The target is a helix-turn-helix family protein from Bacillus.

Target sequence: MIFTLGQTLNELGITKNKLAVEAKIRHNTISDLVNGDASSIRMDTLQSIIDTLNVFATENGIDKVYGIKDVVKHEKDV

Starting antibody Fv, numbered sequentially along each chain: VH: QITLKESGPTLVKPTQTLTLTCTFSGFSPPLSEMFVSWIRQPPGKALEWLALIIRAGSTDNNPSLKSRLTVTKDTSKNQVVLTMTNMDPVDTATYYCARVSQYFTFDYWGQGTLVTVSS VL: DIQMTQSPSSLSTSVGDRVTITCRASQGISSDLAWYQQKPGKAPKLLIYEASNLQSGVASRFSGSGSGTDFTFTISSLQPEDVATYFCQQYQDKPLTFGQGTKLEIK

Computed backbone of the complex, before any changes:
Amino acid sequence: MIFTLGQTLNELGITKNKLAVEAKIRHNTISDLVNGDASSIRMDTLQSIIDTLNVFATENGIDKVYGIKDVVKHEKDV
Amino acid sequence: QITLKESGPTLVKPTQTLTLTCTFSGFSPPLSEMFVSWIRQPPGKALEWLALIIRAGSTDNNPSLKSRLTVTKDTSKNQVVLTMTNMDPVDTATYYCARVSQYFTFDYWGQGTLVTVSS
Amino acid sequence: DIQMTQSPSSLSTSVGDRVTITCRASQGISSDLAWYQQKPGKAPKLLIYEASNLQSGVASRFSGSGSGTDFTFTISSLQPEDVATYFCQQYQDKPLTFGQGTKLEIK
Repeated sequence: MIFTLGQTLNELGITKNKLAVEAKIRHNTISDLVNGDASSIRMDTLQSIIDTLNVFATENGIDKVYGIKDVVKHEKDV
Repeated sequence: QITLKESGPTLVKPTQTLTLTCTFSGFSPPLSEMFVSWIRQPPGKALEWLALIIRAGSTDNNPSLKSRLTVTKDTSKNQVVLTMTNMDPVDTATYYCARVSQYFTFDYWGQGTLVTVSS
Repeated sequence: DIQMTQSPSSLSTSVGDRVTITCRASQGISSDLAWYQQKPGKAPKLLIYEASNLQSGVASRFSGSGSGTDFTFTISSLQPEDVATYFCQQYQDKPLTFGQGTKLEIK
């Protein structure tokens, strides 16, 4: 599993803190996802993050629809 | 190896518009996936974040500079361009372009270019 | 805007000495802080991110600690090539802001 949230925040131009505040999620939870230190993610947390990313996308005029792959994605082990 | 280099005029008169170009080389991902910021350092003073370009090509500016700043990207030339209007002697500084990390830290910097604003 | 204040403004010490530089934020910034080195006539170099994480390729004598408002940057054993200005940067909120810098010299 690869955490992609940090790249997603960069392309939206929003900080970890801005996401945490707007998604109503603890800053440390966002930091762990961005740093790749998280061992799990709750489904309600995942939903809140994705919903908030799509709000930011609309605010920034980005017509991409954000989903699970913009927070975490599967990678083949090589 | 990633390299960034600033280019443009070194002397600008008050009220003129400054245009600086950041040229990139050595990037593994294409420039379309890279995010760049402009940062300046007045002589003997702290660094000041100016602006960054985000995905849709929109500019996210330091509010202290109002609408004076525009940042554009030209992926065909591997360039990011800063335009800054109504230059004033207080804008004299070394101007840097830098790659923006996923944390909004700056992990690769250009060498910087000194821009002097005087009549 | 979040102001970053560094201490001391300059420091002169000997090769092999432990160096400590502090950075204080005007409001809580969690661990959203980076440290940079700028050698004379050169562009800044990122050393530390997330307050304590060493950037890849950076020597292990550099370290950082702290959270909230008070942060510390340490060089465990000063080397001649460490002569530079060091400054912090917060990235919790925009505008992104930098400390004024600490000039480090060797006696």

All structures and binding outcomes described here are computed predictions, not measurements.

The first variant has glycine in place of heavy-chain Arg55, in CDR-H2, and the edit is a predicted loss for binding. The arginine forms a salt bridge and a backbone hydrogen bond with target Glu11 and rests against target Ile62, although it also lies near the like charge of target Lys64. The variant cannot be placed reliably on the target, but losing the charge pair and the packing probably costs more than relieving any repulsion saves.

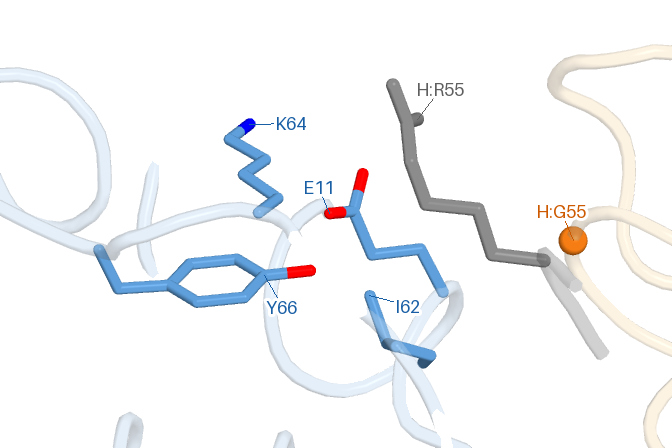
Glycine in place of heavy-chain Arg55, overlaid on the earlier pose near target Glu11, Ile62 and Lys64, with the old side chain gray, the new residue orange and target residues blue. Dashes in these pictures mark polar contacts in a single prediction; the text follows the consensus of the predictions, so the two can differ.

With aspartate in place of heavy-chain Gln102 and tyrosine in place of light-chain Gln92, the binder is predicted to grip the target far less tightly. In the starting design, Gln102 of CDR-H3 lies against target Gly6, while Gln92 of CDR-L3 touches target Asn17 and hydrogen-bonds through its backbone to target Thr15. The new contacts are uncertain, and the loss cannot be assigned to either edit alone.

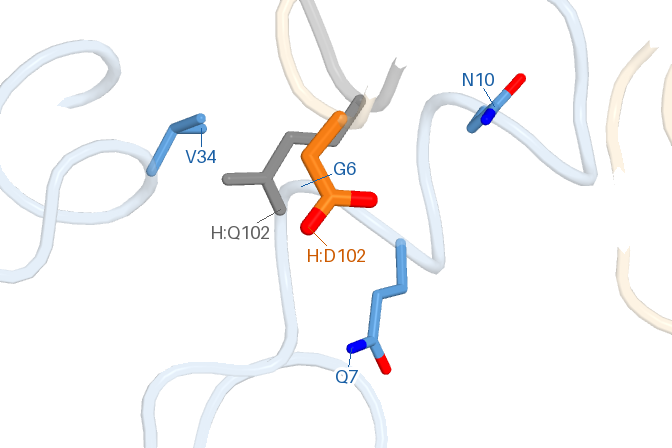
Aspartate in place of heavy-chain Gln102, overlaid on the earlier pose near target Gly6, Gln7 and Asn10.

With histidine in place of heavy-chain Phe35, in CDR-H1, modelled binding deteriorates sharply. The phenylalanine packs against target Asn10 and Glu11. Histidine keeps a rigid ring but adds polar nitrogens, which may lack well-placed partners here; no dependable structure is available to check this.

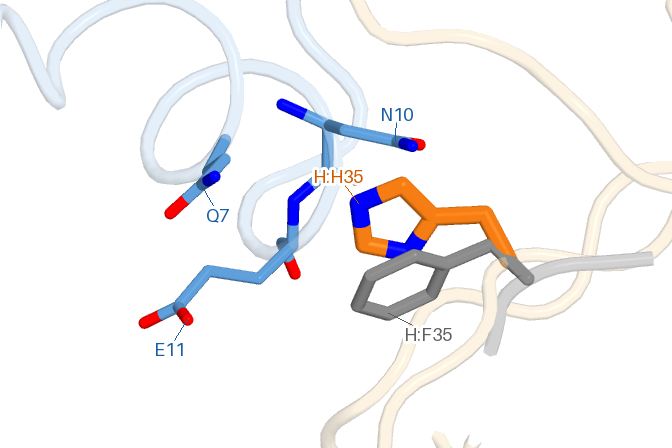
Histidine in place of heavy-chain Phe35, overlaid on the earlier pose near target Gln7, Asn10 and Glu11.

Phenylalanine in place of heavy-chain Tyr103, in CDR-H3, appears inconsequential for predicted binding. Both rings lie against target Val34, but only tyrosine has a hydroxyl to hydrogen-bond with target Asn35. That bond seems to add little, as often happens where water can substitute. The starting design remains the best design so far.

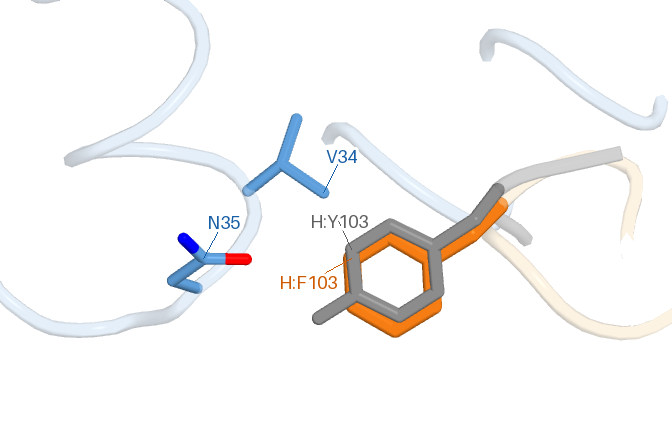
Phenylalanine in place of heavy-chain Tyr103, beside target Val34 and Asn35.

The thing to know about tyrosine in place of light-chain Gln92, combined with leucine in place of light-chain Lys94, is that the pair weakens the predicted interaction. Of these CDR-L3 residues, Gln92 meets target Thr15 and Asn17, and Lys94 donates a hydrogen bond to the backbone of target Gly13. A leucine side chain cannot make that bond, but with two edits and an uncertain binding geometry, the cause stays open.

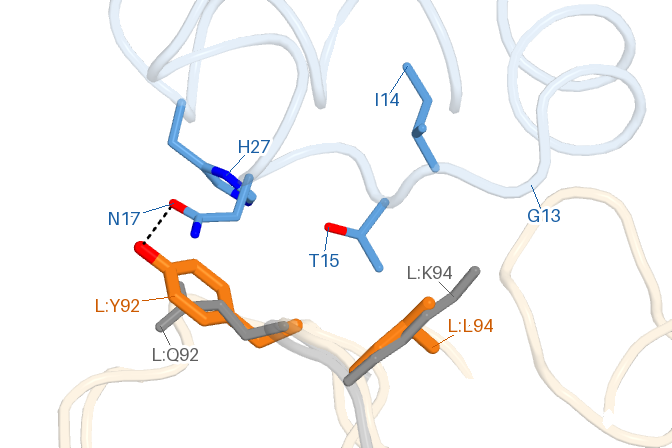
Tyrosine in place of light-chain Gln92 and leucine in place of light-chain Lys94, with target Gly13, Thr15, Asn17 and His27.

Two heavy-chain edits, serine in place of Ala56 and phenylalanine in place of Ser101, greatly weaken computed binding. Ala56 of CDR-H2 only grazes target Ile62, while the backbone of Ser101 in CDR-H3 hydrogen-bonds to target Asn10. A bulky ring could displace that backbone, though the variant yields no trustworthy complex and the edit at position 56 may also contribute.

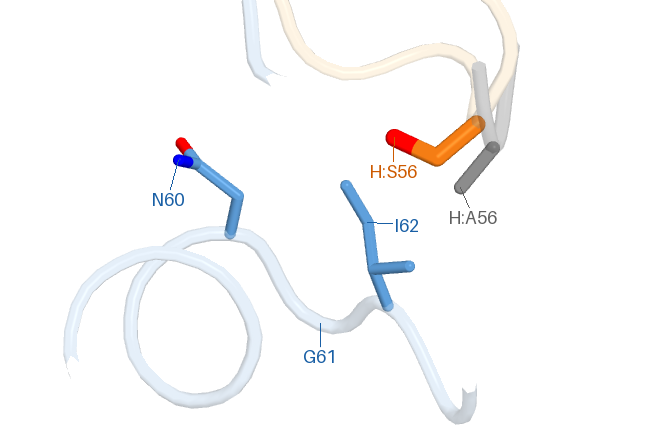
Serine in place of heavy-chain Ala56, near target Asn60, Gly61 and Ile62.

Tryptophan in place of light-chain Glu50, in CDR-L2, is a large predicted loss for binding. The glutamate forms a salt bridge with target Lys16, as does light-chain Asp32. Where the tryptophan would sit is unclear, but it removes a complementary charge and adds considerable bulk, and either could explain the result.

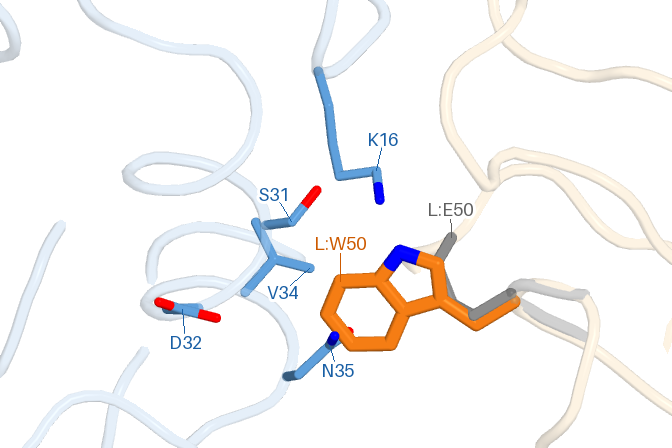
Tryptophan in place of light-chain Glu50, overlaid on the earlier pose near target Lys16, Ser31 and Asn35.

The form of the binder with glutamine in place of heavy-chain Phe35 is predicted to grip the target more tightly. Where the ring only packs against target Asn10 and Glu11, glutamine both touches Asn10 and hydrogen-bonds to its backbone. Heavy-chain Ser58 also gains a hydrogen bond to the backbone of target Asn60. A flexible amide plausibly adapts to this polar patch better than the ring of either phenylalanine or histidine. This variant becomes the best design so far, and Gln35 is carried forward.

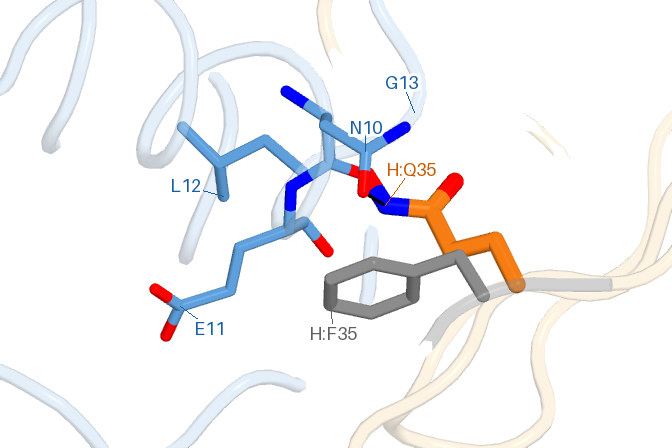
Glutamine in place of heavy-chain Phe35, beside target Asn10, Glu11, Leu12 and Gly13.

With aspartate in place of the new heavy-chain Gln35, predicted binding remains comparable. Aspartate still touches target Asn10 and hydrogen-bonds to it, though no longer to its backbone. Meanwhile heavy-chain Arg55 gives up its salt bridge with target Glu11 and gains a hydrogen bond to target Asn10. These exchanges seem to balance, suggesting that position 35 accepts more than one polar side chain without a ring. Gln35 stays.

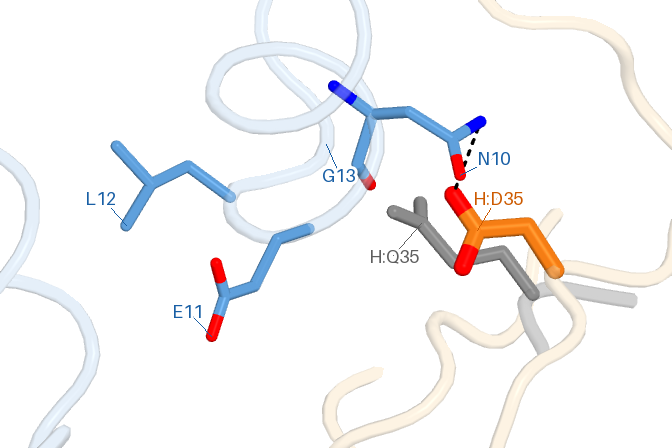
Aspartate in place of heavy-chain Gln35, beside target Asn10 and Glu11.

Glycine in place of heavy-chain Tyr103, together with tyrosine in place of light-chain Gln92, appears beneficial to modelled binding. Position 103 loses its contacts with target Val34 and Asn35 and now just brushes target Asn10, and light-chain Glu50 loses a hydrogen bond to target Asn35. Tyr92, however, keeps the backbone bond to target Thr15 and the packing against target Asn17, while adding a hydrogen bond to Asn17 and contact with target His27.

The added contacts may outweigh the lost ones, but tyrosine at 92 also occurs in two earlier pairs that fare poorly, so the credit belongs to this combination. Both edits enter the best design so far.

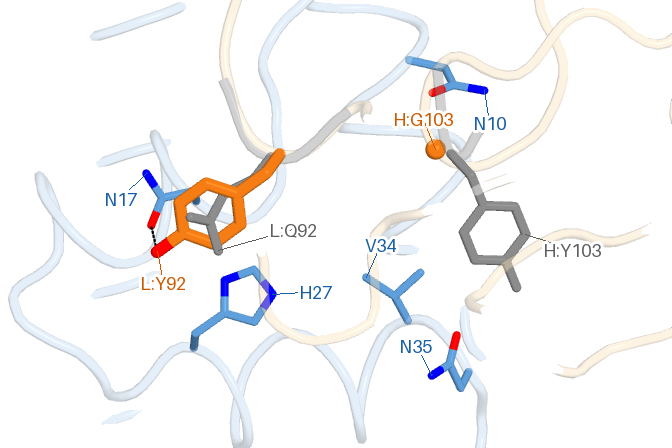
Tyrosine in place of light-chain Gln92 and glycine in place of heavy-chain Tyr103, with target Asn10, Asn17, His27, Val34 and Asn35.

The thing to know about threonine in place of light-chain Tyr92 is that it weakens the computed interaction. Threonine retains the backbone bond to target Thr15 and still touches target Asn17, but the hydrogen bond to Asn17 and the packing against target His27 disappear. This single edit isolates the tyrosine side chain, whose value probably lies in reaching both residues. Tyr92 is kept.

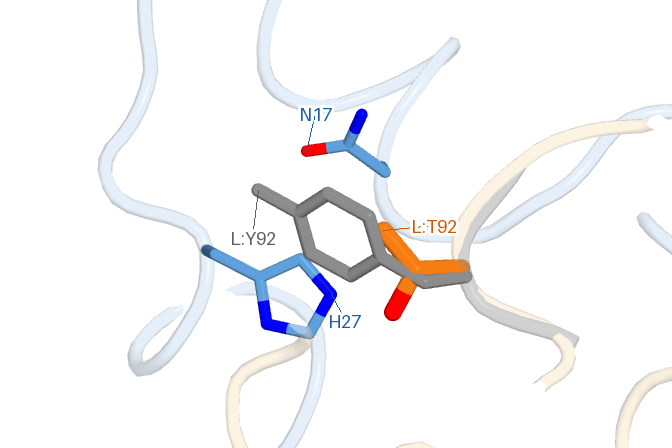
Threonine in place of light-chain Tyr92, beside target Asn17 and His27.

Another CDR-L3 edit, phenylalanine in place of light-chain Lys94, leaves predicted binding about as it is. The hydrogen bond to the backbone of target Gly13 gives way to ring packing against target Thr15, and heavy-chain Phe104 gains contact with target Asn10. New packing apparently compensates for the lost polar bond. The best design so far retains Lys94.

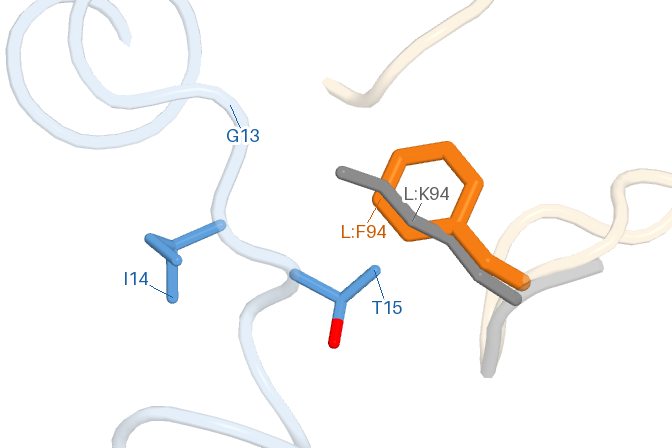
Phenylalanine in place of light-chain Lys94, beside target Gly13, Ile14 and Thr15.

Leucine in place of light-chain Asn53, in CDR-L2, is a predicted gain for binding. The asparagine has no consistent contact with the target, and leucine only skims target Asn35, which hardly explains the result. Elsewhere, light-chain Glu50 now packs against target Asn35 and regains its hydrogen bond to it, and light-chain Lys94 settles against target Thr15. The benefit may therefore be indirect, arising from how other residues are positioned. Leu53 joins the best design so far.

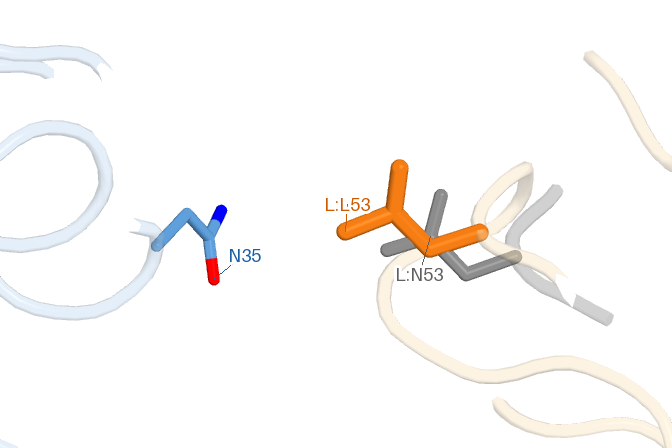
Leucine in place of light-chain Asn53, near target Asn35.

The form with serine in place of light-chain Asp32 and threonine in place of light-chain Lys94 is expected to grip the target far less tightly. Asp32, in CDR-L1, forms a salt bridge with target Lys16 and a hydrogen bond with target His27, while Lys94 reaches target Gly13 and Thr15. No reliable arrangement emerges for the variant. Since position 94 tolerates phenylalanine, the missing carboxylate is the likelier cause, although neither edit is tested alone.

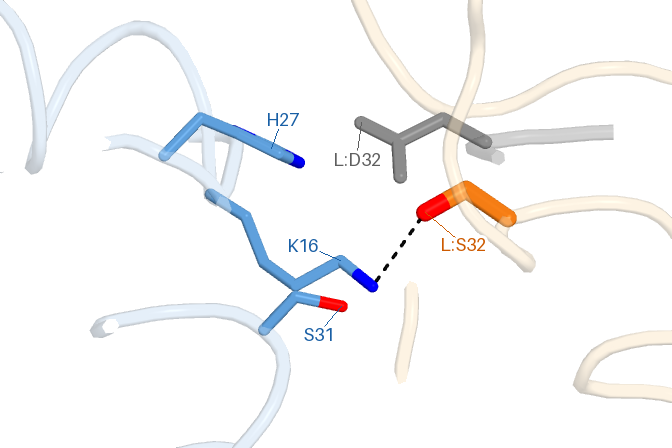
Serine in place of light-chain Asp32, near target Lys16, His27 and Ser31.

With threonine in place of heavy-chain Gly103 and leucine in place of light-chain Ser30, computed binding deteriorates severely. Gly103 makes only glancing contact with target Asn10, whereas Ser30, in CDR-L1, touches and hydrogen-bonds to target His27. Leucine has no hydroxyl for that bond, and branched threonine may constrain CDR-H3. The modelled complex is too uncertain to distinguish these possibilities, and neither edit is kept.

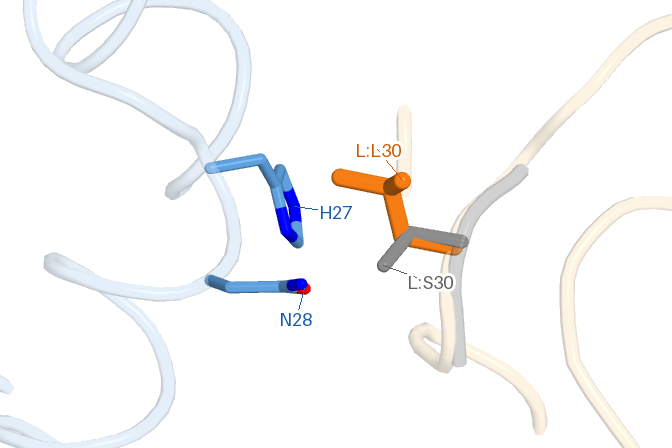
Leucine in place of light-chain Ser30, overlaid on the earlier pose near target His27 and Asn28.

Histidine in place of heavy-chain Phe104, in CDR-H3, appears highly detrimental to predicted binding. Both rings lie across target Gly13, Ile14 and Thr15, so the contacts alone do not explain the difference. One inference is that this surface prefers a nonpolar ring, since histidine must shed water from its nitrogens without gaining a hydrogen bond to the target. Phe104 remains.

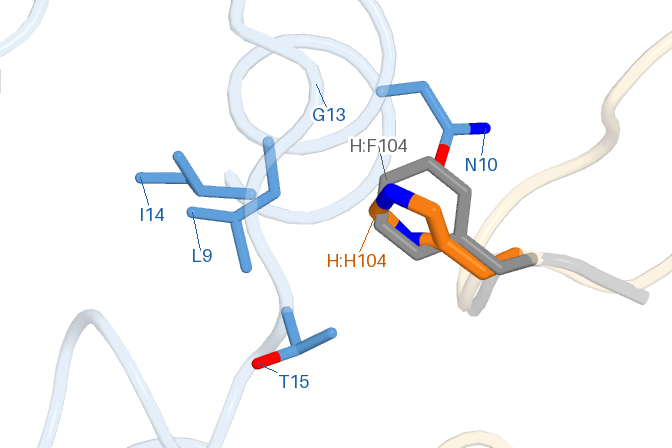
Histidine in place of heavy-chain Phe104, beside target Gly13, Ile14 and Thr15.

The thing to know about histidine in place of heavy-chain Gln35 is that it greatly weakens the predicted interaction. In the best design so far, Gln35 packs against target Asn10 and Glu11 without its earlier hydrogen bond. Histidine touches the same residues, but heavy-chain Ile54 loses contact with target Glu11. Histidine fares badly here in two backgrounds, which suggests that its rigid polar ring fits the site poorly. The edit is not kept.

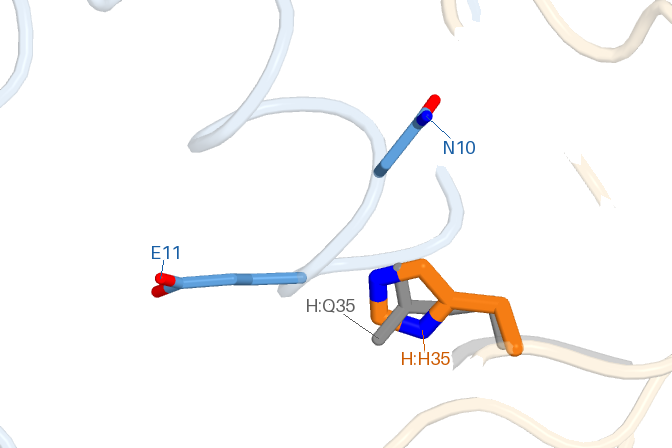
Histidine in place of heavy-chain Gln35, beside target Asn10 and Glu11.

The best design overall has glutamine in place of Phe35 and glycine in place of Tyr103 in the heavy chain, with leucine in place of Asn53 and tyrosine in place of Gln92 in the light chain. It is predicted to bind far better than the starting design, and its interface is modelled with confidence.

Final sequence: VH: QITLKESGPTLVKPTQTLTLTCTFSGFSPPLSEMQVSWIRQPPGKALEWLALIIRAGSTDNNPSLKSRLTVTKDTSKNQVVLTMTNMDPVDTATYYCARVSQGFTFDYWGQGTLVTVSS VL: DIQMTQSPSSLSTSVGDRVTITCRASQGISSDLAWYQQKPGKAPKLLIYEASLLQSGVASRFSGSGSGTDFTFTISSLQPEDVATYFCQQYYDKPLTFGQGTKLEIK

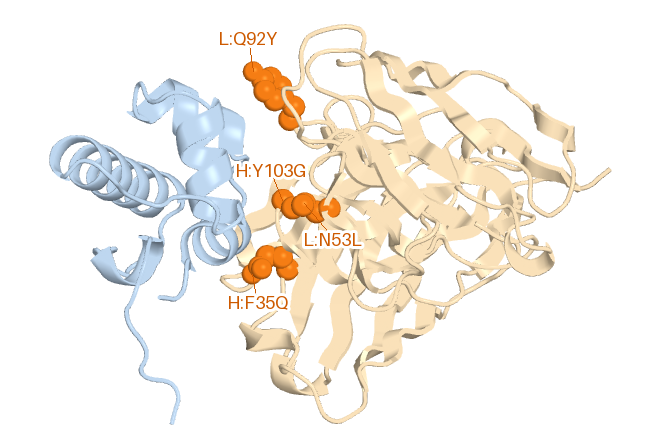
The whole final complex, with the target pale blue, the binder pale orange and the side chains that differ from the start shown as orange spheres.

Against this target, the predictions favor a light chain that offers the acidic Asp32 and Glu50 to target Lys16, and Tyr92 to span target Asn17 and His27. The small, polar light-chain Ser30 also engages His27. Leucine is preferred to asparagine at light-chain position 53, while position 94 accepts lysine or phenylalanine.

In the heavy chain, they favor nonpolar Phe104 over target Gly13 to Thr15, positively charged Arg55 beside target Glu11, and glutamine or aspartate at position 35 next to target Asn10, which the backbone of heavy-chain Ser101 also holds. Heavy-chain position 103 needs no hydroxyl and can be glycine when paired with light-chain Tyr92.

The predictions argue against histidine at heavy-chain position 35 or 104, glycine at heavy-chain position 55, tryptophan at light-chain position 50 and the short threonine at light-chain position 92. Enlarging heavy-chain Ser101 or light-chain Ser30, or removing the charge of light-chain Asp32, also looks risky, though that evidence comes only from paired edits.